Scientist: The surface in question runs along an N-terminal strand and the neighbouring helices of a type II toxin-antitoxin system RelE/ParE family toxin from Brevundimonas. The binder is a nanobody, numbered sequentially along its chain rather than by an antibody scheme.

The target sequence is: MKVIVTPVAQADLRRLGQFLVAKSPRAARRAVNLIEEALISLQEMPDRTPIREDGIRELMVRFGAGGYVARYRVMADHVIVLRIFHMREDR

The starting nanobody is: QVQLQESGGGLVQPGGSLRLSCAASGTSFSDLLTGWYRQAPGKERELVASIFGRLLINYAESVEGRFTISRDNVKNTLYLQMNSLKPEDTAMYYCRDDANDSWGQGTQVTVSS

Colleague: All structures and binding changes here are computed, reflecting how a model judges each variant's interface, and none is measured. Each variant is compared with the parent sequence, meaning the best design so far. The starting nanobody has no reliable placement on the toxin.

Scientist: What does S50G do in the nanobody's CDR2?

Colleague: It is predicted to impair binding. Glycine removes serine's hydroxyl and gives the backbone more freedom. Neither version docks convincingly, so no particular lost contact can be blamed. The parent sequence stays.

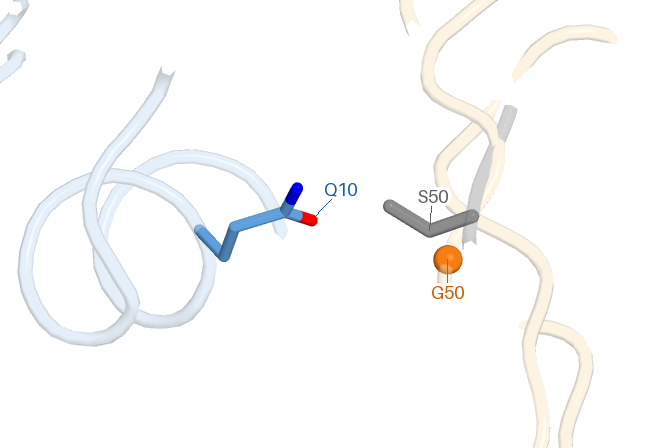
S50G is shown near the target's Gln10, with the old side chain gray, the new one orange and target residues blue. Throughout, dashed lines are the polar contacts of just the one model drawn; only those that persist from model to model count as bonds in the text.

Scientist: And L56Y, further along that loop?

Colleague: Predicted affinity is lower. Tyrosine replaces a branched aliphatic group with a larger ring and a hydroxyl, but the nanobody's position remains uncertain. Leu56 is kept.

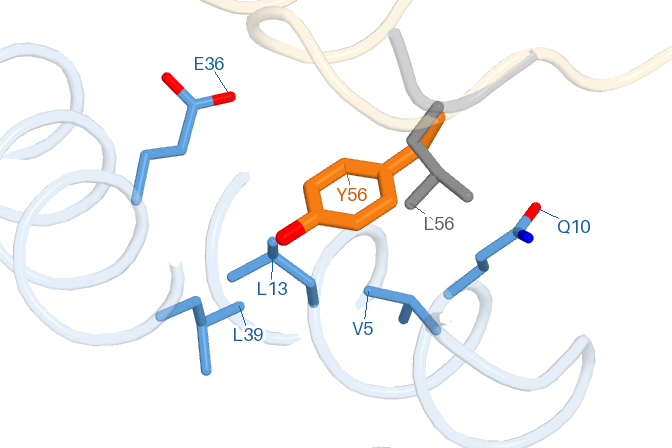
L56Y is shown with target Val5, Glu36 and Leu39, the old binder laid onto the new pose.

Scientist: How about L32P/L55R/N58P?

Colleague: That is a predicted loss, so the set is dropped. It puts a proline in each of CDR1 and CDR2, along with a positive charge in CDR2. Proline restricts the backbone and cannot donate a backbone hydrogen bond, but the three effects cannot be separated, and the placement is still unresolved.

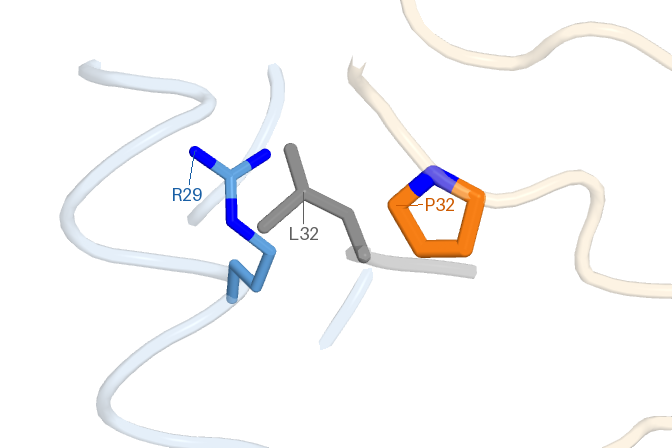
L32P is shown with target Arg29, the old binder laid onto the new pose.

Scientist: What happens with S50Q/F52M/R96S?

Colleague: Predicted affinity decreases. CDR2 gains a longer polar side chain and trades a ring for flexible methionine, while CDR3 loses a positive charge. No trustworthy interface emerges to show which matters, and none is retained.

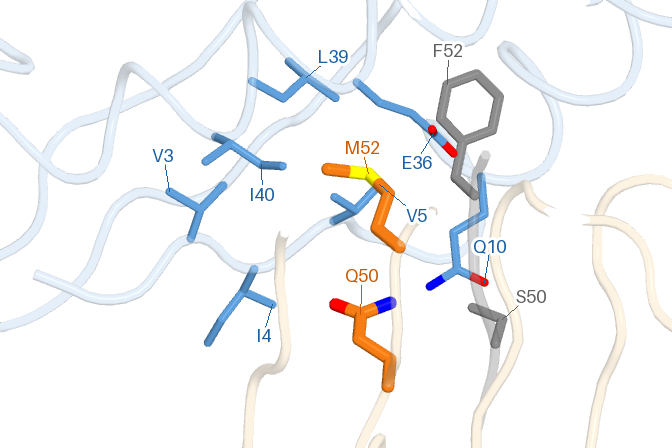
F52M and S50Q are shown with target residues including Val5, Gln10 and Leu39.

Scientist: What about L32V alone?

Colleague: It is predicted to impair binding. Valine keeps this CDR1 position hydrophobic but is shorter and branches closer to the backbone. Lost reach is a possible reason, though there are no dependable contacts to check it against. Leucine stays.

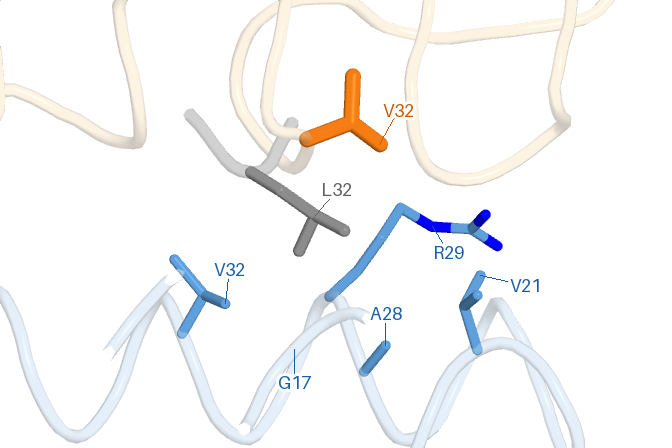
L32V is shown with target residues including Val21, Ala28 and Val32.

Scientist: And F52L in CDR2?

Colleague: Predicted affinity is lower, so Phe52 remains. Leucine preserves the nonpolar character while giving up the flat aromatic face, and the nanobody still finds no clear seat.

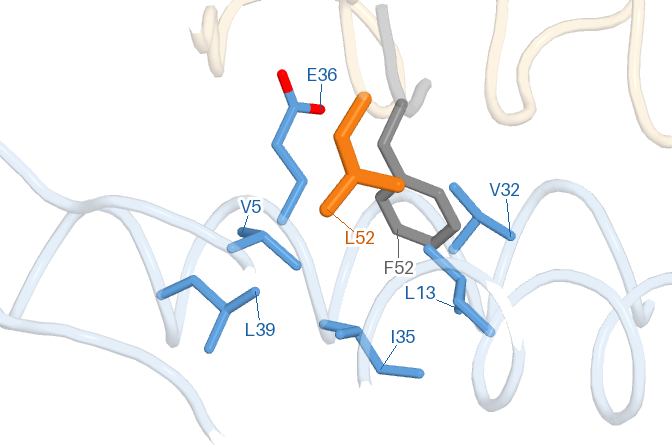
F52L is shown with target residues including Leu13, Val32 and Ile35.

Scientist: What does F52Y give?

Colleague: A predicted loss, also set aside. Tyrosine keeps the ring and adds a hydroxyl, which generally needs water or a polar partner. The docking is too uncertain to say whether it finds either.

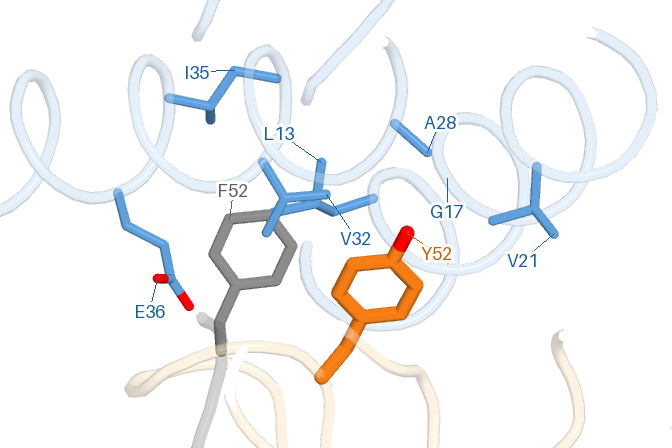
F52Y is shown with target residues including Leu13, Val32 and Glu36.

Scientist: How does D31N/L32V/G53A fare?

Colleague: Predicted affinity decreases, and the parent sequence holds. CDR1 loses a negative charge and some bulk, and CDR2 loses a flexible glycine. L32V was unfavorable alone and may contribute here, but with no settled arrangement the other two cannot be judged.

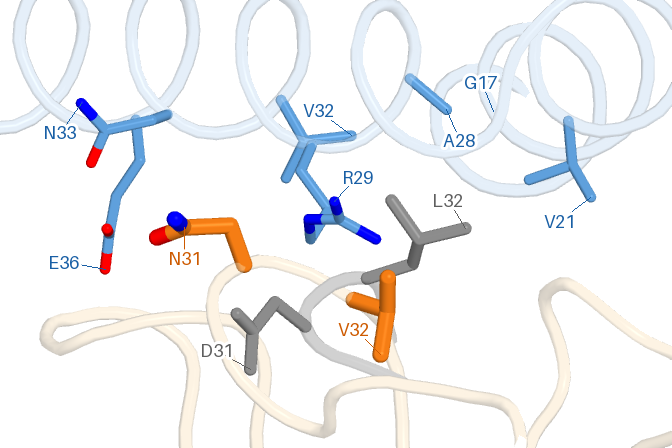
L32V and D31N are shown with target residues including Ala28, Arg29 and Val32.

Scientist: And L32F/F52W/D98R?

Colleague: The combination is predicted to impair binding and is discarded. It enlarges hydrophobic side chains in CDR1 and CDR2 and reverses a charge in CDR3. The complex stays poorly defined, so the result says little about any single edit.

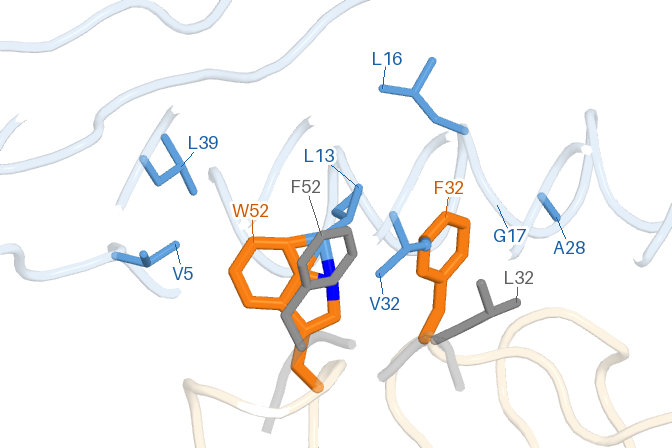
F52W and L32F are shown with target residues including Leu13, Ala28 and Val32.

Scientist: What comes of L56N?

Colleague: Predicted affinity is lower. Asparagine is close to leucine in size but polar, so this CDR2 edit mainly removes hydrophobic surface. Neither residue has a credible partner on the toxin, and leucine is retained.

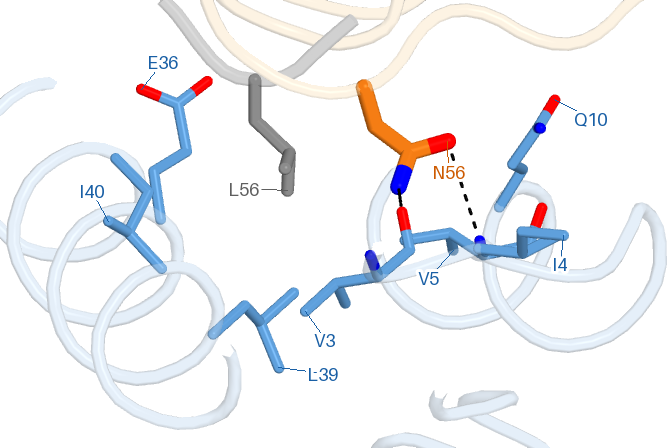
L56N is shown with target residues including Val5, Leu39 and Ile40.

Scientist: And L56D?

Colleague: Another predicted loss, this time from introducing a negative charge. Aromatic, neutral polar and acidic replacements all fall short of Leu56. That suggests aliphatic character suits the position, although no reliable geometry supports the inference.

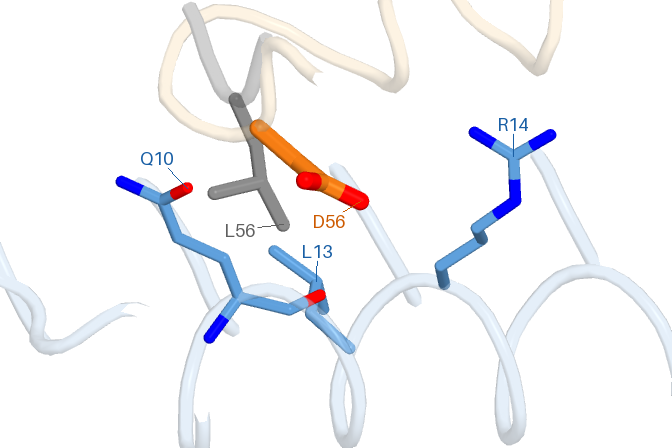
L56D is shown with target Gln10, Leu13 and Arg14, the old binder laid onto the new pose.

Scientist: What about F52Y/L55F/R96N?

Colleague: Predicted affinity decreases. CDR2 becomes more aromatic, and a neutral amide replaces an arginine in CDR3. F52Y already did poorly alone, but its share here is unknown and the nanobody remains unplaced. Nothing carries forward.

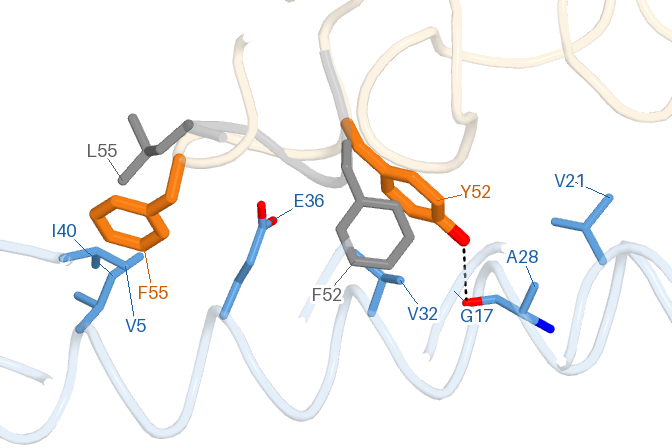
F52Y and L55F are shown with target residues including Val32, Glu36 and Ile40, the old binder laid onto the new pose.

Scientist: How does F52V/G53N/D98E compare?

Colleague: It is predicted to impair binding, leaving the parent sequence unchanged. In CDR2 one side chain shrinks and a glycine becomes an amide, while the acid in CDR3 lengthens. There are no firm contacts to explain the result.

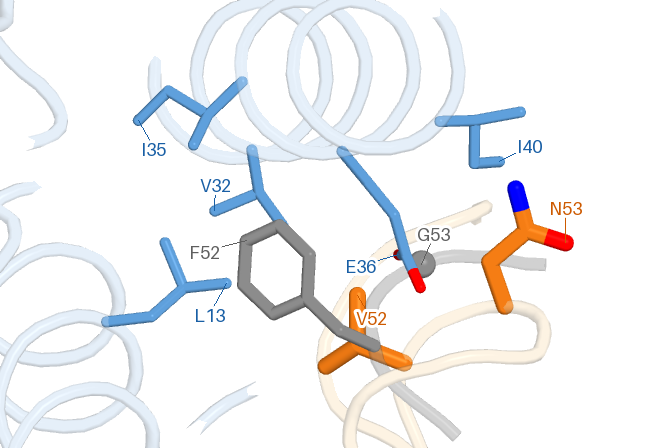
F52V and G53N are shown with target residues including Leu13, Ile35 and Glu36.

Scientist: And D31E/G53M/D98Q?

Colleague: Predicted affinity is lower, so these are dropped too. They extend an acid in CDR1, add bulk in CDR2 and neutralize an acid in CDR3. With the orientation still in doubt, the cause is unclear.

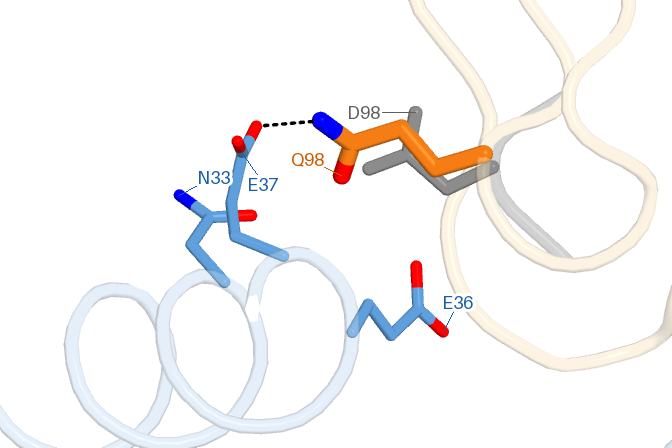
D98Q is shown with target Asn33, Glu36 and Glu37, the old binder laid onto the new pose.

Scientist: What does L55R do by itself?

Colleague: It is predicted to improve binding, and the nanobody now takes a defined position. Where Leu55 had no assignable contacts, Arg55 in CDR2 forms a salt bridge with the target's Glu36, hydrogen-bonds to it through the backbone and rests against the target's Ile40.

Arginine plausibly suits this spot because its charged tip complements the acid while its hydrocarbon stem can cover a nonpolar neighbour. The same edit was part of the losing variant with two prolines, which suggests that one or both masked its benefit. The L55R variant becomes the parent sequence.

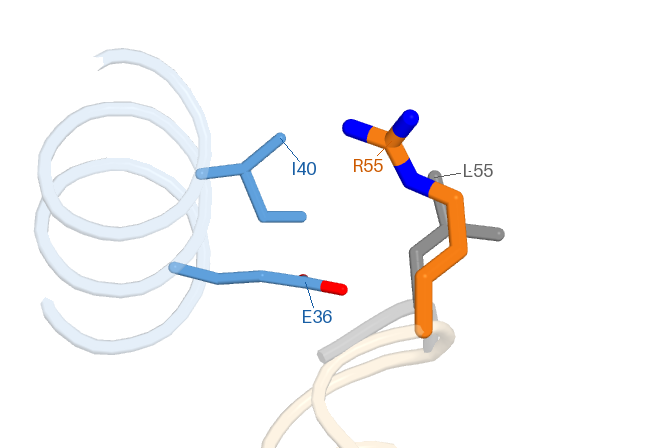
L55R is shown with target Glu36 and Ile40.

Scientist: On that parent sequence, what does L32M do?

Colleague: Predicted affinity is essentially unchanged. The nanobody's Leu32 lies against the target's Ala28 and Val32. Methionine keeps those contacts and also reaches the target's Gly17 and Val21. Its flexibility may offset the extra coverage, since a mobile side chain pays a price for being held still. Leu32 stays.

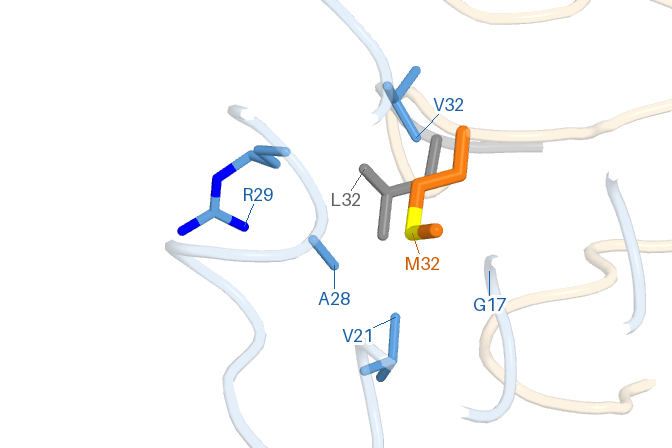
L32M is shown with target residues including Gly17, Val21, Ala28 and Val32.

Scientist: And F52I?

Colleague: Predicted affinity increases. The nanobody's Phe52 touched the target's Leu13, Val32, Ile35 and Glu36. Ile52 keeps Leu13 but otherwise turns to the target's Val5 and Gln10. Other contacts shift too: binder Leu33 meets target Gln10, binder Arg96 meets target Arg14, and binder Leu56 leaves target Val5 for Ile40.

The compact, branched side chain may let the loops settle differently against the strand and helices. Smaller is not a general rule, though: leucine was unfavorable here, as was a combination containing valine, both before Arg55 was present. Shape or context probably matters. F52I joins L55R in the parent sequence.

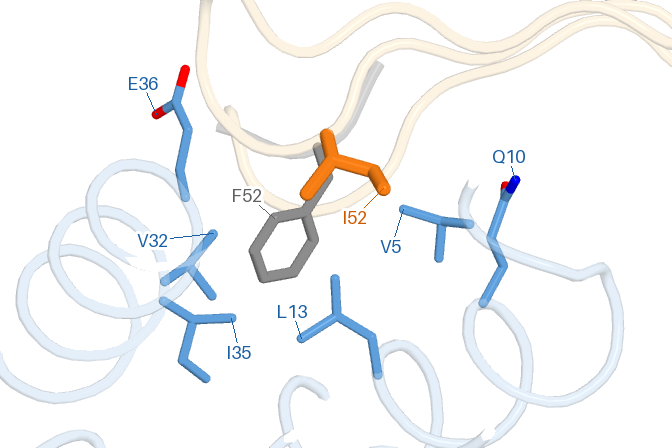
F52I is shown with target residues including Val5, Gln10, Leu13 and Val32.

Scientist: What happens with I52L/R54N/R55Y?

Colleague: A large predicted loss, and the nanobody no longer has a dependable placement. In the parent sequence, Ile52 contacts the target's Val5, Gln10 and Leu13. Binder Arg54 hydrogen-bonds to target Asn33, binder Arg55 leans on target Ile40, and both arginines hydrogen-bond to target Glu36 through their backbones.

The variant removes two positive charges beside that acid and changes the branching at position 52. Either could unseat CDR2, and their effects cannot be separated. The parent sequence is kept.

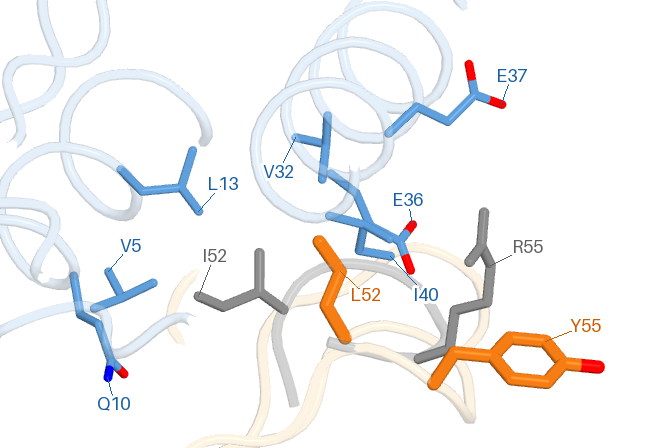
R55Y and I52L are shown with target residues including Leu13, Glu36 and Ile40, the variant laid onto the earlier design's pose.

Scientist: And L32F/T34N/A99V?

Colleague: That is a predicted gain, and all three edits are kept. In CDR1, Phe32 retains leucine's contacts with the target's Ala28 and Val32 and adds Leu13 and Gly17. In CDR3, Ala99 had no persistent partner, whereas Val99 sits against the target's Gly17, Gln18 and Val21. Binder position 34 makes no lasting target contact as either threonine or asparagine.

Glycine and alanine leave room on a helix surface, which a rigid ring and a branched side chain could fill. Still, no edit can take the credit alone, and L32F also appeared in an earlier losing combination. Some contacts disappear as well: binder Ile52 with target Gln10, binder Leu56 with target Ile40, and binder Asn58 with target Ile4.

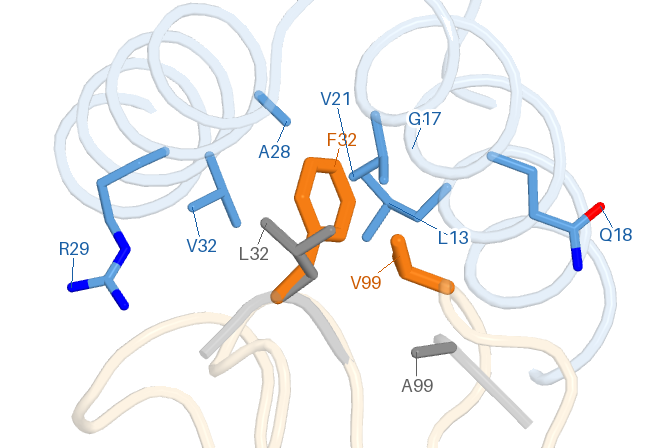
L32F and A99V are shown with target residues including Leu13, Gly17, Val21 and Val32.

Scientist: Which design comes out best overall?

Colleague: The one carrying L32F/T34N/F52I/L55R/A99V. Its predicted affinity is far higher than the starting nanobody's, although the modelled interface is only moderately confident.

Its sequence is: QVQLQESGGGLVQPGGSLRLSCAASGTSFSDFLNGWYRQAPGKERELVASIIGRRLINYAESVEGRFTISRDNVKNTLYLQMNSLKPEDTAMYYCRDDVNDSWGQGTQVTVSS

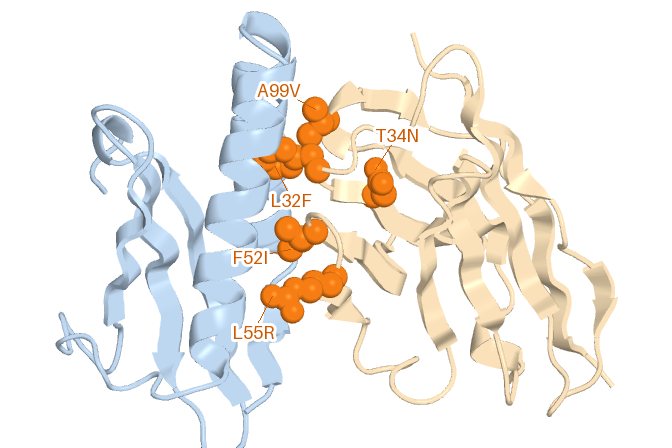
The whole final complex is shown with the target pale blue, the binder pale orange and side chains that differ from the start as orange spheres.

Scientist: So what does this target want from a binder?

Colleague: The predictions favor hydrophobic coverage bordered by polar contacts. Binder Ile52 covers target Val5 and Leu13, Phe32 spans target Leu13, Gly17, Ala28 and Val32, and Val99 reaches target Val21. Binder Leu56 lies against target Leu39. Isoleucine at 52 and arginine at 55 have the clearest support, since each gave a predicted gain as a single edit.

The target's Glu36 takes backbone hydrogen bonds from binder Arg54, Arg55 and Leu56. Arg55 still touches target Ile40, but its salt bridge does not persist, so loop shape may matter as much as charge.

Around the edge, binder Asp31, Glu64 and Asp98 pair with the target's Arg29, Lys2 and Arg14, respectively. Binder Ser50 hydrogen-bonds to target Gln10, and binder Asn58 to the backbone of target Val5. Binder Arg96 sits close to the like-charged target Arg14, a possible liability that no single edit tests.

The predictions argue most strongly against replacing Ile52 and both CDR2 arginines together. More tentatively, because the evidence comes from poorly placed variants, they disfavor glycine at 50, valine at 32, prolines at 32 and 58 together, and tyrosine, asparagine or aspartate at 56.